# Designing a minibinder against ribonuclease VapC

The target is ribonuclease VapC from Micrococcales. Its binding site spans helical stretches around Leu13–Val27 and Gln62–Leu70, with neighboring loop and strand residues.

Target sequence: MTLVVDASAIAELLLGTQRGRRVAQAVSQEDLVAPQHLTVEVVSVLRGWYLGGHITDQEARQALQEFTLLGVRELPGVDLLDAVWDLRNNVSVYDAMYVALARELECRLLSLDARLIKAVPGTVIAP

Starting binder, 84 residues: MLKEESKEKIYEIIKELFGVLSKIIMDDEEAKKYIDKLIELLESGNPNQLFLFLLFIAMNYGLKGPKADEIKKLVQKIYKILKK

Co-folded model of the target and the binder:
């Protein structure tokens, strides 16, 4: 089955947190897809954890290497712009791209971001 | 795509993993399900899905204890092959 994943889910999966274990169960047999900006966002999330003192440089580098092994299929969003714009009052443009992709593919978006889950219930699910 | 030599190395590690996983789970049929899935993913040439499923196994069974350390070591051996 296809599942859209965002950077919150991917980062905790790669870092092996308690929430990451729940992500691992939810995604273990799924085909993972995301918008093309997922890569930048994953790096950004890991940087935040590093600057916050939650992970070491070595842990971040290991997570980045493992990210490439996941092979998340990153899809262009140029055909989703109207759907993204329609969400402009609900969520950020970055988040709207994930939601729009999930709706286009008729699948769910797996996220650990409580605000995004609340903002778009039914489309965005927690593990 | 995995080279045939790499697939053979991974096969041997999966056999070891079955033995360790059977001892931890105490249910040969459940352990066999994980191993059959790993073999299926290896034979299909799907290294990303193989890695994802290995990560799932490591997170569920590789946390603590001497048997868990064996799981982690075996999974890491496969990761090193997959990175090549």
């Amino acid at each position: 089955m296809t599942l859209v994943v965002d950077a919150s889910a991917i980062a905790e999966l790669l870092l092996g947190t308690q929430r990451g274990r729940r992500v691992a169960q939810a995604v273990s047999q799924e085909d993972l897809v995301a918008p093309q900006h997922l890569t930048v966002e994953v790096v950004s999330v890991l940087r935040g954890w590093y600057l916050g003192g939650h992970i070491t440089d070595q842990e971040a580098r290991q997570a980045l290497q493992e990210f490439t092994l996941l092979g998340v299929r990153e899809l262009p969003g140029v055909d989703l712009l109207d759907a993204v714009w329609d969400l402009r009052n609900n969520v950020s443009v970055y988040d709207a791209m994930y939601v729009a992709l999930a709706r286009e593919l008729e699948c769910r978006l797996l996220s650990l971001d409580a605000r995004l889950i609340k903002a778009v219930p039914g489309t965005v699910i927690a593990p | 795509m995995l080279k045939e030599e790499s697939k053979e190395k991974i096969y041997e590690i999966i056999k070891e993993l079955f033995g360790v996983l059977s001892k931890i789970i105490m249910d040969d049929e459940e352990a066999k399900k994980y191993i059959d899935k790993l073999i299926e993913l290896l034979e299909s040439g799907n290294p990303n899905q193989l890695f994802l499923f290995l990560l799932f196994i490591a997170m569920n069974y590789g946390l603590k204890g001497p048997k868990a350390d064996e799981i982690k070591k075996l999974v890491q051996k496969i990761y090193k092959i997959l990175k090549k």

All structures and binding effects here are computed and would need experimental confirmation. Each design makes replacements in the reference, the best binder so far, and is compared with it.

## Design 1

Q: Is Lys37Thr + Phe51His worth synthesizing for tighter binding?

A: No, predicted binding is far worse, with no reliable pose. In the reference, Lys37 on helix 2 touches target Gln29, and Phe51 on helix 3 rests against target Glu66, Leu69 and Leu70. Polar histidine may suit those leucines poorly, though either replacement could be responsible.

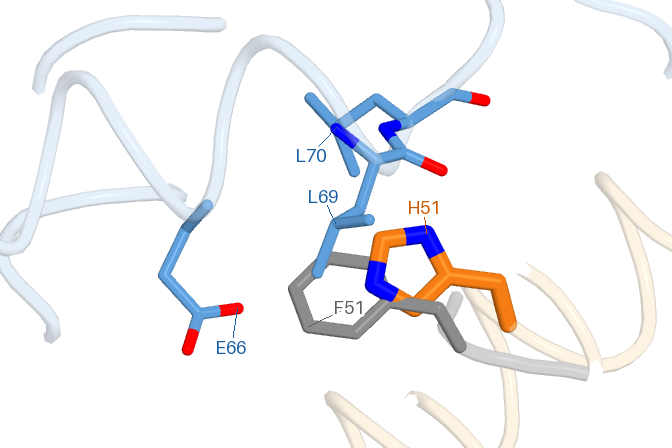
Phe51His near target Glu66, Leu69 and Leu70, with the old side chain gray, the new one orange and target residues blue. Each close-up shows one of several predicted models, with close polar atoms joined by dashes; the text follows the consensus of the predictions, so the two can differ.

## Design 2

Q: With Leu52Ala + Lys83Phe, is binding tightened or loosened?

A: Greatly loosened, in the prediction, and the binder's placement becomes uncertain. Leu52 nestles against target Val27, Ser28 and Leu32, while Lys83 on helix 4 only grazes the target. Alanine plausibly leaves a hydrophobic gap, but its effect is not isolated.

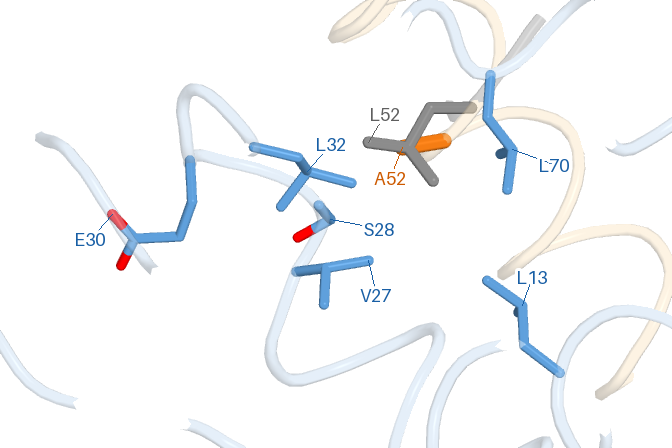
Leu52Ala near target Val27, Ser28 and Leu32.

## Design 3

Q: Does Gln49Lys + Met59Leu make the binder stickier?

A: Yes, it is predicted to be stickier and becomes the reference. On helix 3, position 49 trades a hydrogen bond to target Glu30's backbone for a salt bridge with target Asp31. Leu59 keeps methionine's contacts with target Gly16 and Arg21 but loses Ala24, which binder Phe56 picks up. Binder Phe53 also gains target Ser28 and Gln29. Charge pairing and packing may both contribute.

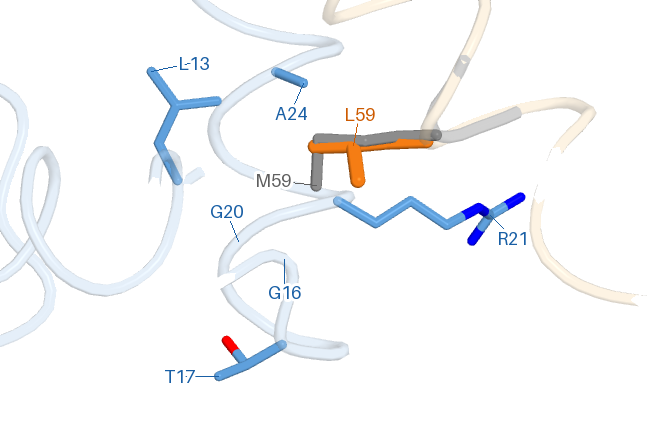
Met59Leu near target Gly16, Arg21 and Ala24.

## Design 4

Q: Is Lys37Glu + Gln76Leu worth making?

A: No, it is expected to bind worse. Glu37 retains little of lysine's contact with target Gln29, and binder Phe53 loses that residue too. On helix 4, Leu76 gives up glutamine's faint contact with target Gln62 and Glu66. Thinner packing around Gln29 may explain the decline.

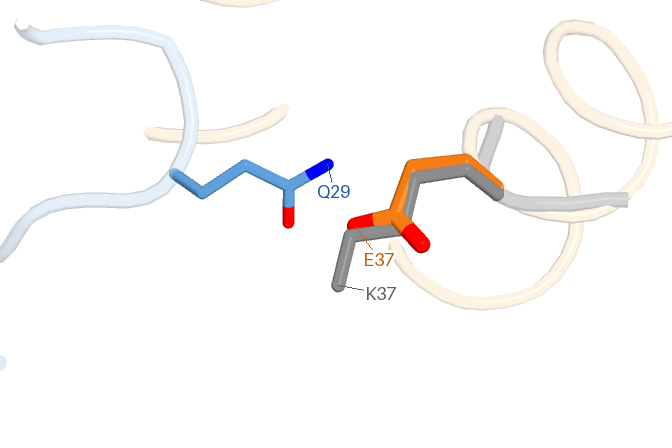
Lys37Glu beside target Gln29.

## Design 5

Q: Does Lys49Tyr + Phe53Leu tighten or loosen binding?

A: It loosens predicted binding sharply, leaving no dependable pose. Tyrosine cannot reproduce Lys49's salt bridge with target Asp31, and leucine offers less surface than Phe53 lays against target Ser28 and Gln29. Either loss could matter.

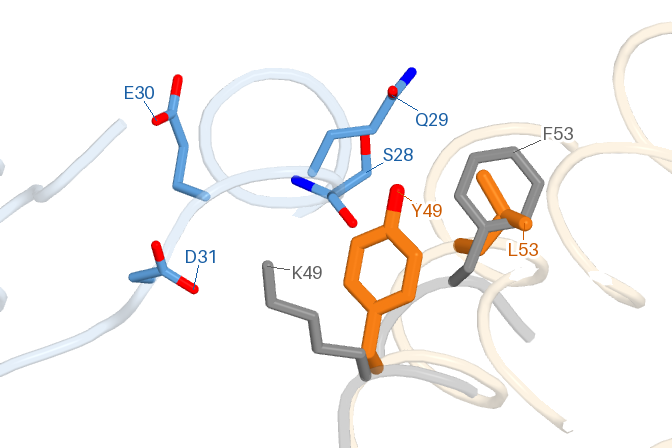
Lys49Tyr + Phe53Leu laid onto the reference's pose, near target Ser28, Gln29, Glu30 and Asp31.

## Design 6

Q: Is the binder stickier with Asn48Lys + Tyr79Arg?

A: No, it is modelled as far less sticky and cannot be placed with confidence. In the reference, Asn48 on helix 3 hydrogen-bonds to target Leu69's backbone and touches Leu70 and Gly71. Tyr79 on helix 4 lies against target Glu66 and Leu69. A long, charged lysine may fit that backbone site badly, though this pair cannot establish it.

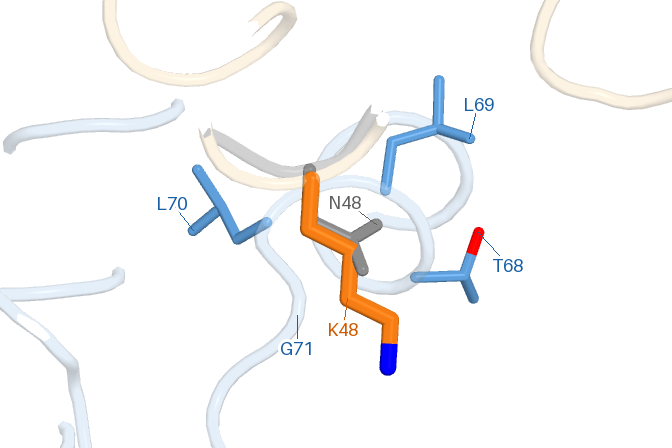
Asn48Lys near target Leu69, Leu70 and Gly71.

## Design 7

Q: Does Leu55Lys + Tyr79Arg merit synthesis?

A: Likely yes: predicted binding improves, making this the reference. On helix 3, Lys55 keeps leucine's contact with target Leu13, adds packing and a backbone hydrogen bond at Leu14, and forms a salt bridge with Glu66. Arg79 keeps tyrosine's partners and adds target Gln62, while binder Leu52 gains target Leu70. Both positive charges plausibly suit acidic Glu66. Arginine's presence here also casts suspicion on Lys48 in design 6.

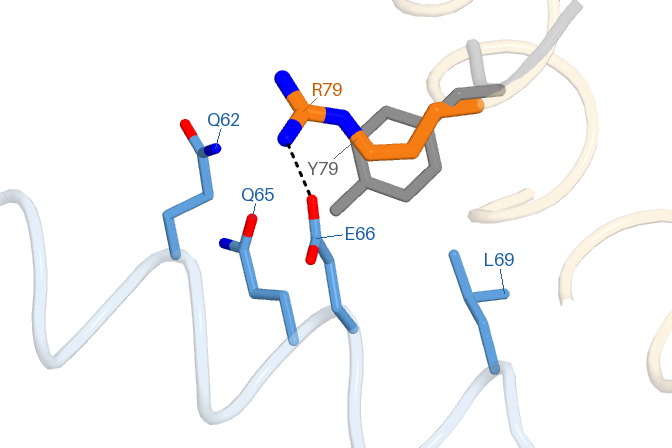
Tyr79Arg near target Gln62, Gln65, Glu66 and Leu69.

## Design 8

Q: With Asn60Glu, is binding tightened or loosened?

A: Tightened, by the look of the model, so Glu60 is carried forward. This helix 3 position keeps its hydrogen bond to target Gln25 and adds packing and a salt bridge with target Arg21. Binder Lys83 also settles against target Gln65. The gain belongs to one replacement, probably through glutamate's extra reach and negative charge.

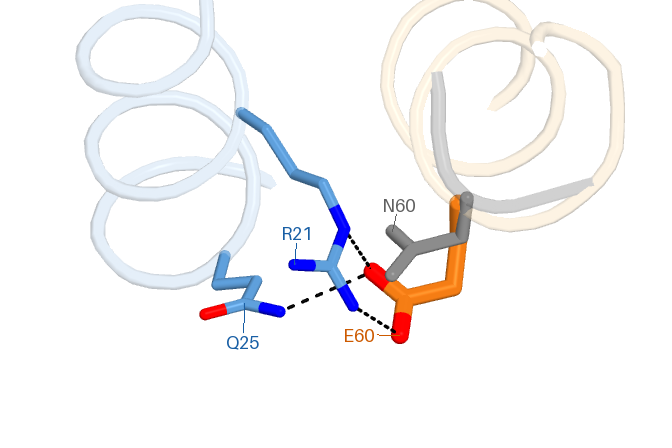
Asn60Glu beside target Arg21 and Gln25.

## Design 9

Q: Does Leu63Tyr + Leu82Phe make the binder stickier?

A: No, computed binding is much weaker. Before and after, loop position 63 only brushes target Gly16, and position 82 on helix 4 only brushes target Leu69. The contacts do not explain this drop.

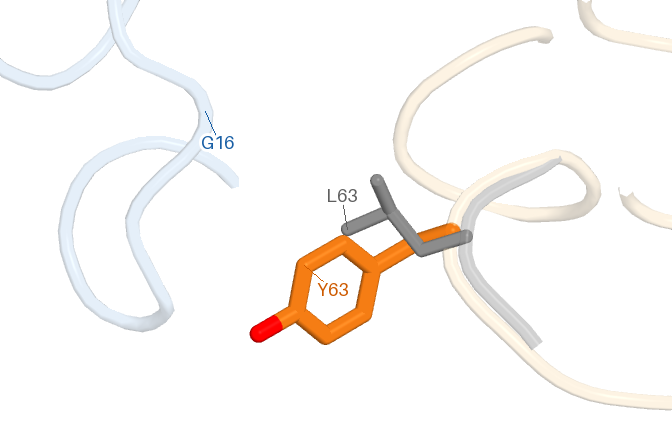
Leu63Tyr near target Gly16.

## Design 10

Q: Is Lys55Tyr + Leu59Asn worth synthesizing?

A: No, it is predicted to bind far worse, with no trustworthy pose. Tyrosine removes the charge that pairs Lys55 with target Glu66. Asparagine puts a polar group where Leu59 meets target Gly16 and Arg21. Either could undermine helix 3's fit.

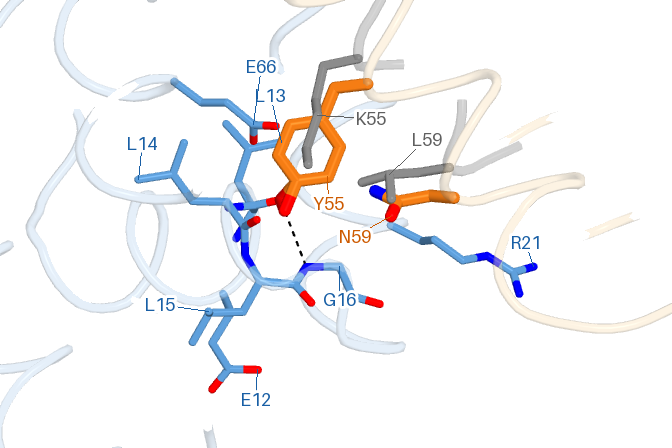
Lys55Tyr + Leu59Asn near target Leu13, Leu14, Gly16, Arg21 and Glu66.

## Design 11

Q: Is binding tighter or looser with Phe53Met + Arg79Glu?

A: Much looser, according to the prediction. In the reference, Arg79 now forms a salt bridge with target Glu66; Glu79 touches target Leu69 but sets a like charge beside Glu66. Met53 loses target Ser28 and scarcely reaches Gln29. Binder Lys37 also loses Gln29, and binder Glu60 its hydrogen bond to target Gln25. Repulsion and lost packing probably combine.

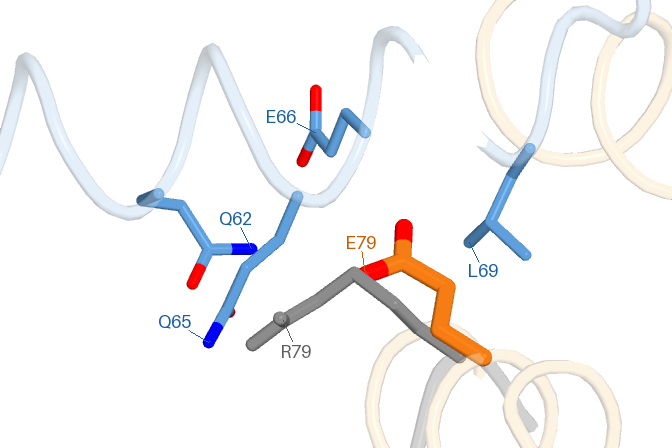
Arg79Glu near target Gln62, Gln65, Glu66 and Leu69.

## Design 12

Q: Does Ser6Asp + Ile57Val add stickiness?

A: No, predicted stickiness is about equal, so the reference stays. Neither position, on helices 1 and 3 respectively, contacts the target steadily before or after. Binder Arg79 gains a hydrogen bond to target Gln65 while binder Leu52 loses target Leu70, with no evident net effect.

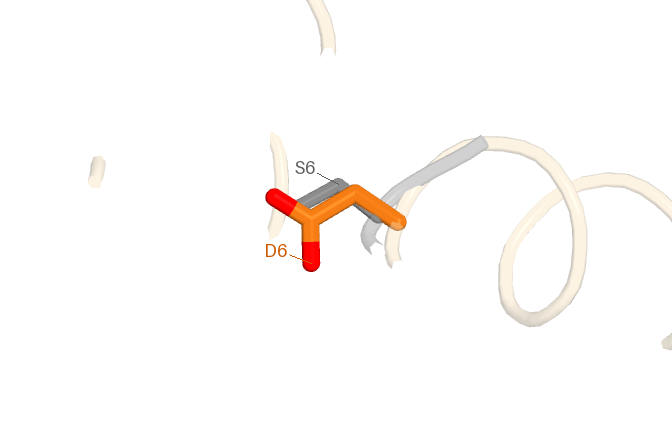
Ser6Asp, with no target residue close enough to draw.

## Design 13

Q: Is Leu41Tyr + Lys83Leu worth making?

A: Likely yes: it is expected to bind better and becomes the reference. On helix 2, Tyr41 grazes target Ser28 and Gln29, where leucine had no steady contact. Leu83 keeps target Gln65 and adds Leu69, which binder Leu82 now also packs against. Binder Lys49 gains a hydrogen bond to target Gln29's backbone. Hydrophobic cover for Leu69 plausibly helps, though the two replacements are not separated.

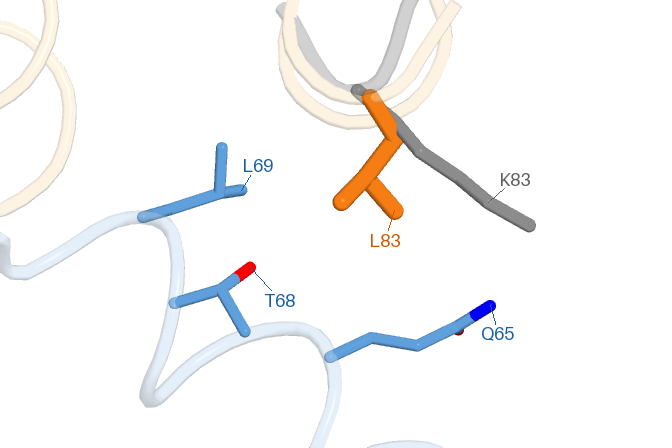
Lys83Leu near target Gln65, Thr68 and Leu69.

## Design 14

Q: With Ala31Leu + Asn48His, is binding tightened or loosened?

A: Seemingly neither, in the model, and the reference stands. Binder position 31 on helix 2 still has no steady target contact. His48 preserves asparagine's contacts, including the backbone hydrogen bond, and adds packing against target Leu69. A compact hydrogen-bonding group appears sufficient here.

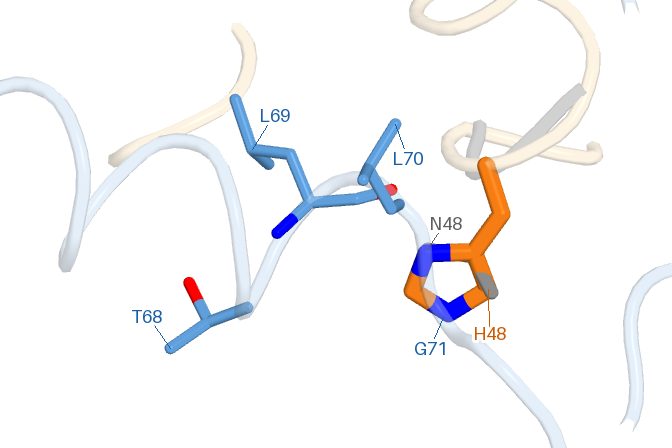
Asn48His near target Leu69, Leu70 and Gly71.

## Design 15

Q: Does Lys37Ile + Phe56Tyr make the binder stickier?

A: No, it is predicted to be about equally sticky, and neither replacement is kept. Ile37 still touches target Gln29, suggesting that positive charge is dispensable there. Tyr56 covers target Ala24, Gln25 and Ser28 just as phenylalanine does.

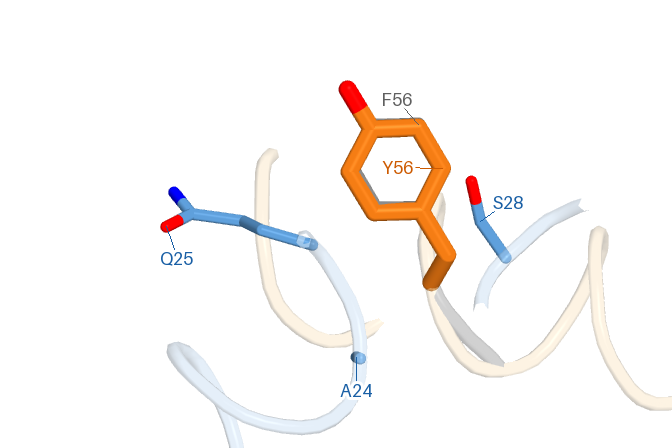
Phe56Tyr against target Ala24, Gln25 and Ser28.

## Design 16

Q: Is Phe56Leu worth synthesizing?

A: No, predicted binding is worse. Leu56 touches the same target residues, but neighbors on helix 3 lose contacts: Lys49 its hydrogen bond to target Gln29, Leu52 its packing on target Leu70, and Phe53 its packing on Gln29. Since tyrosine is tolerated, an aromatic ring may help seat the whole helix.

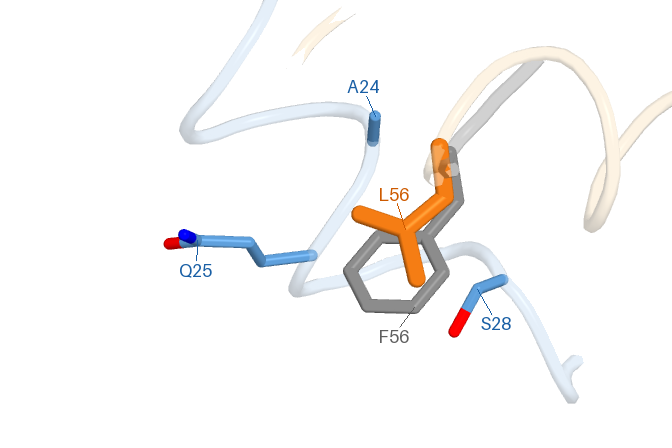
Phe56Leu against target Ala24, Gln25 and Ser28.

## What the target wants

The best binder is design 13, carrying Leu41Tyr + Gln49Lys + Leu55Lys + Met59Leu + Asn60Glu + Tyr79Arg + Lys83Leu. It is predicted to bind far better than the start, with a confidently modelled interface.

Final sequence: MLKEESKEKIYEIIKELFGVLSKIIMDDEEAKKYIDKLIEYLESGNPNKLFLFLKFIALEYGLKGPKADEIKKLVQKIRKILLK

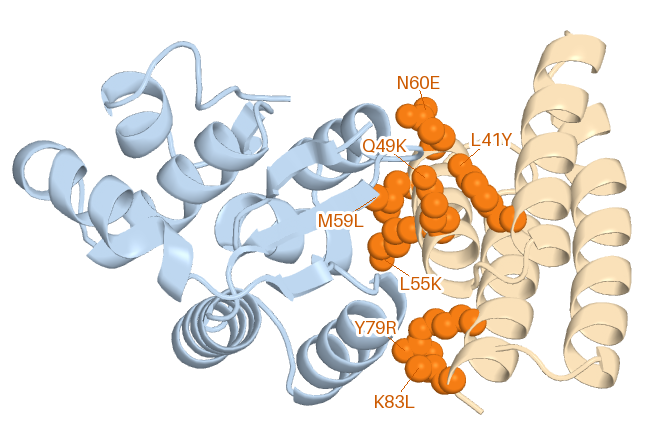
The final complex, with the target pale blue, the binder pale orange and side chains that differ from the start as orange spheres.

The predictions favor an interface carried by binder helix 3, with hydrophobic Phe51, Leu52, Phe53 and Leu59, an aromatic ring at 56, and asparagine or histidine at 48 for the target's backbone. Helix 4 adds Leu82 and Leu83 against target Leu69, and lysine or isoleucine at 37 meets target Gln29.

They also favor complementary charges: binder Lys49 for target Asp31, Lys55 and Arg79 for target Glu66, and Glu60 for target Arg21.

The predictions disfavor leucine at binder position 56. On less certain evidence from paired replacements, they also disfavor glutamate at 37 or 79, lysine at 48, tyrosine at 49 or 55, smaller or more polar side chains in the hydrophobic group, and aromatic rings at 63 and 82 together.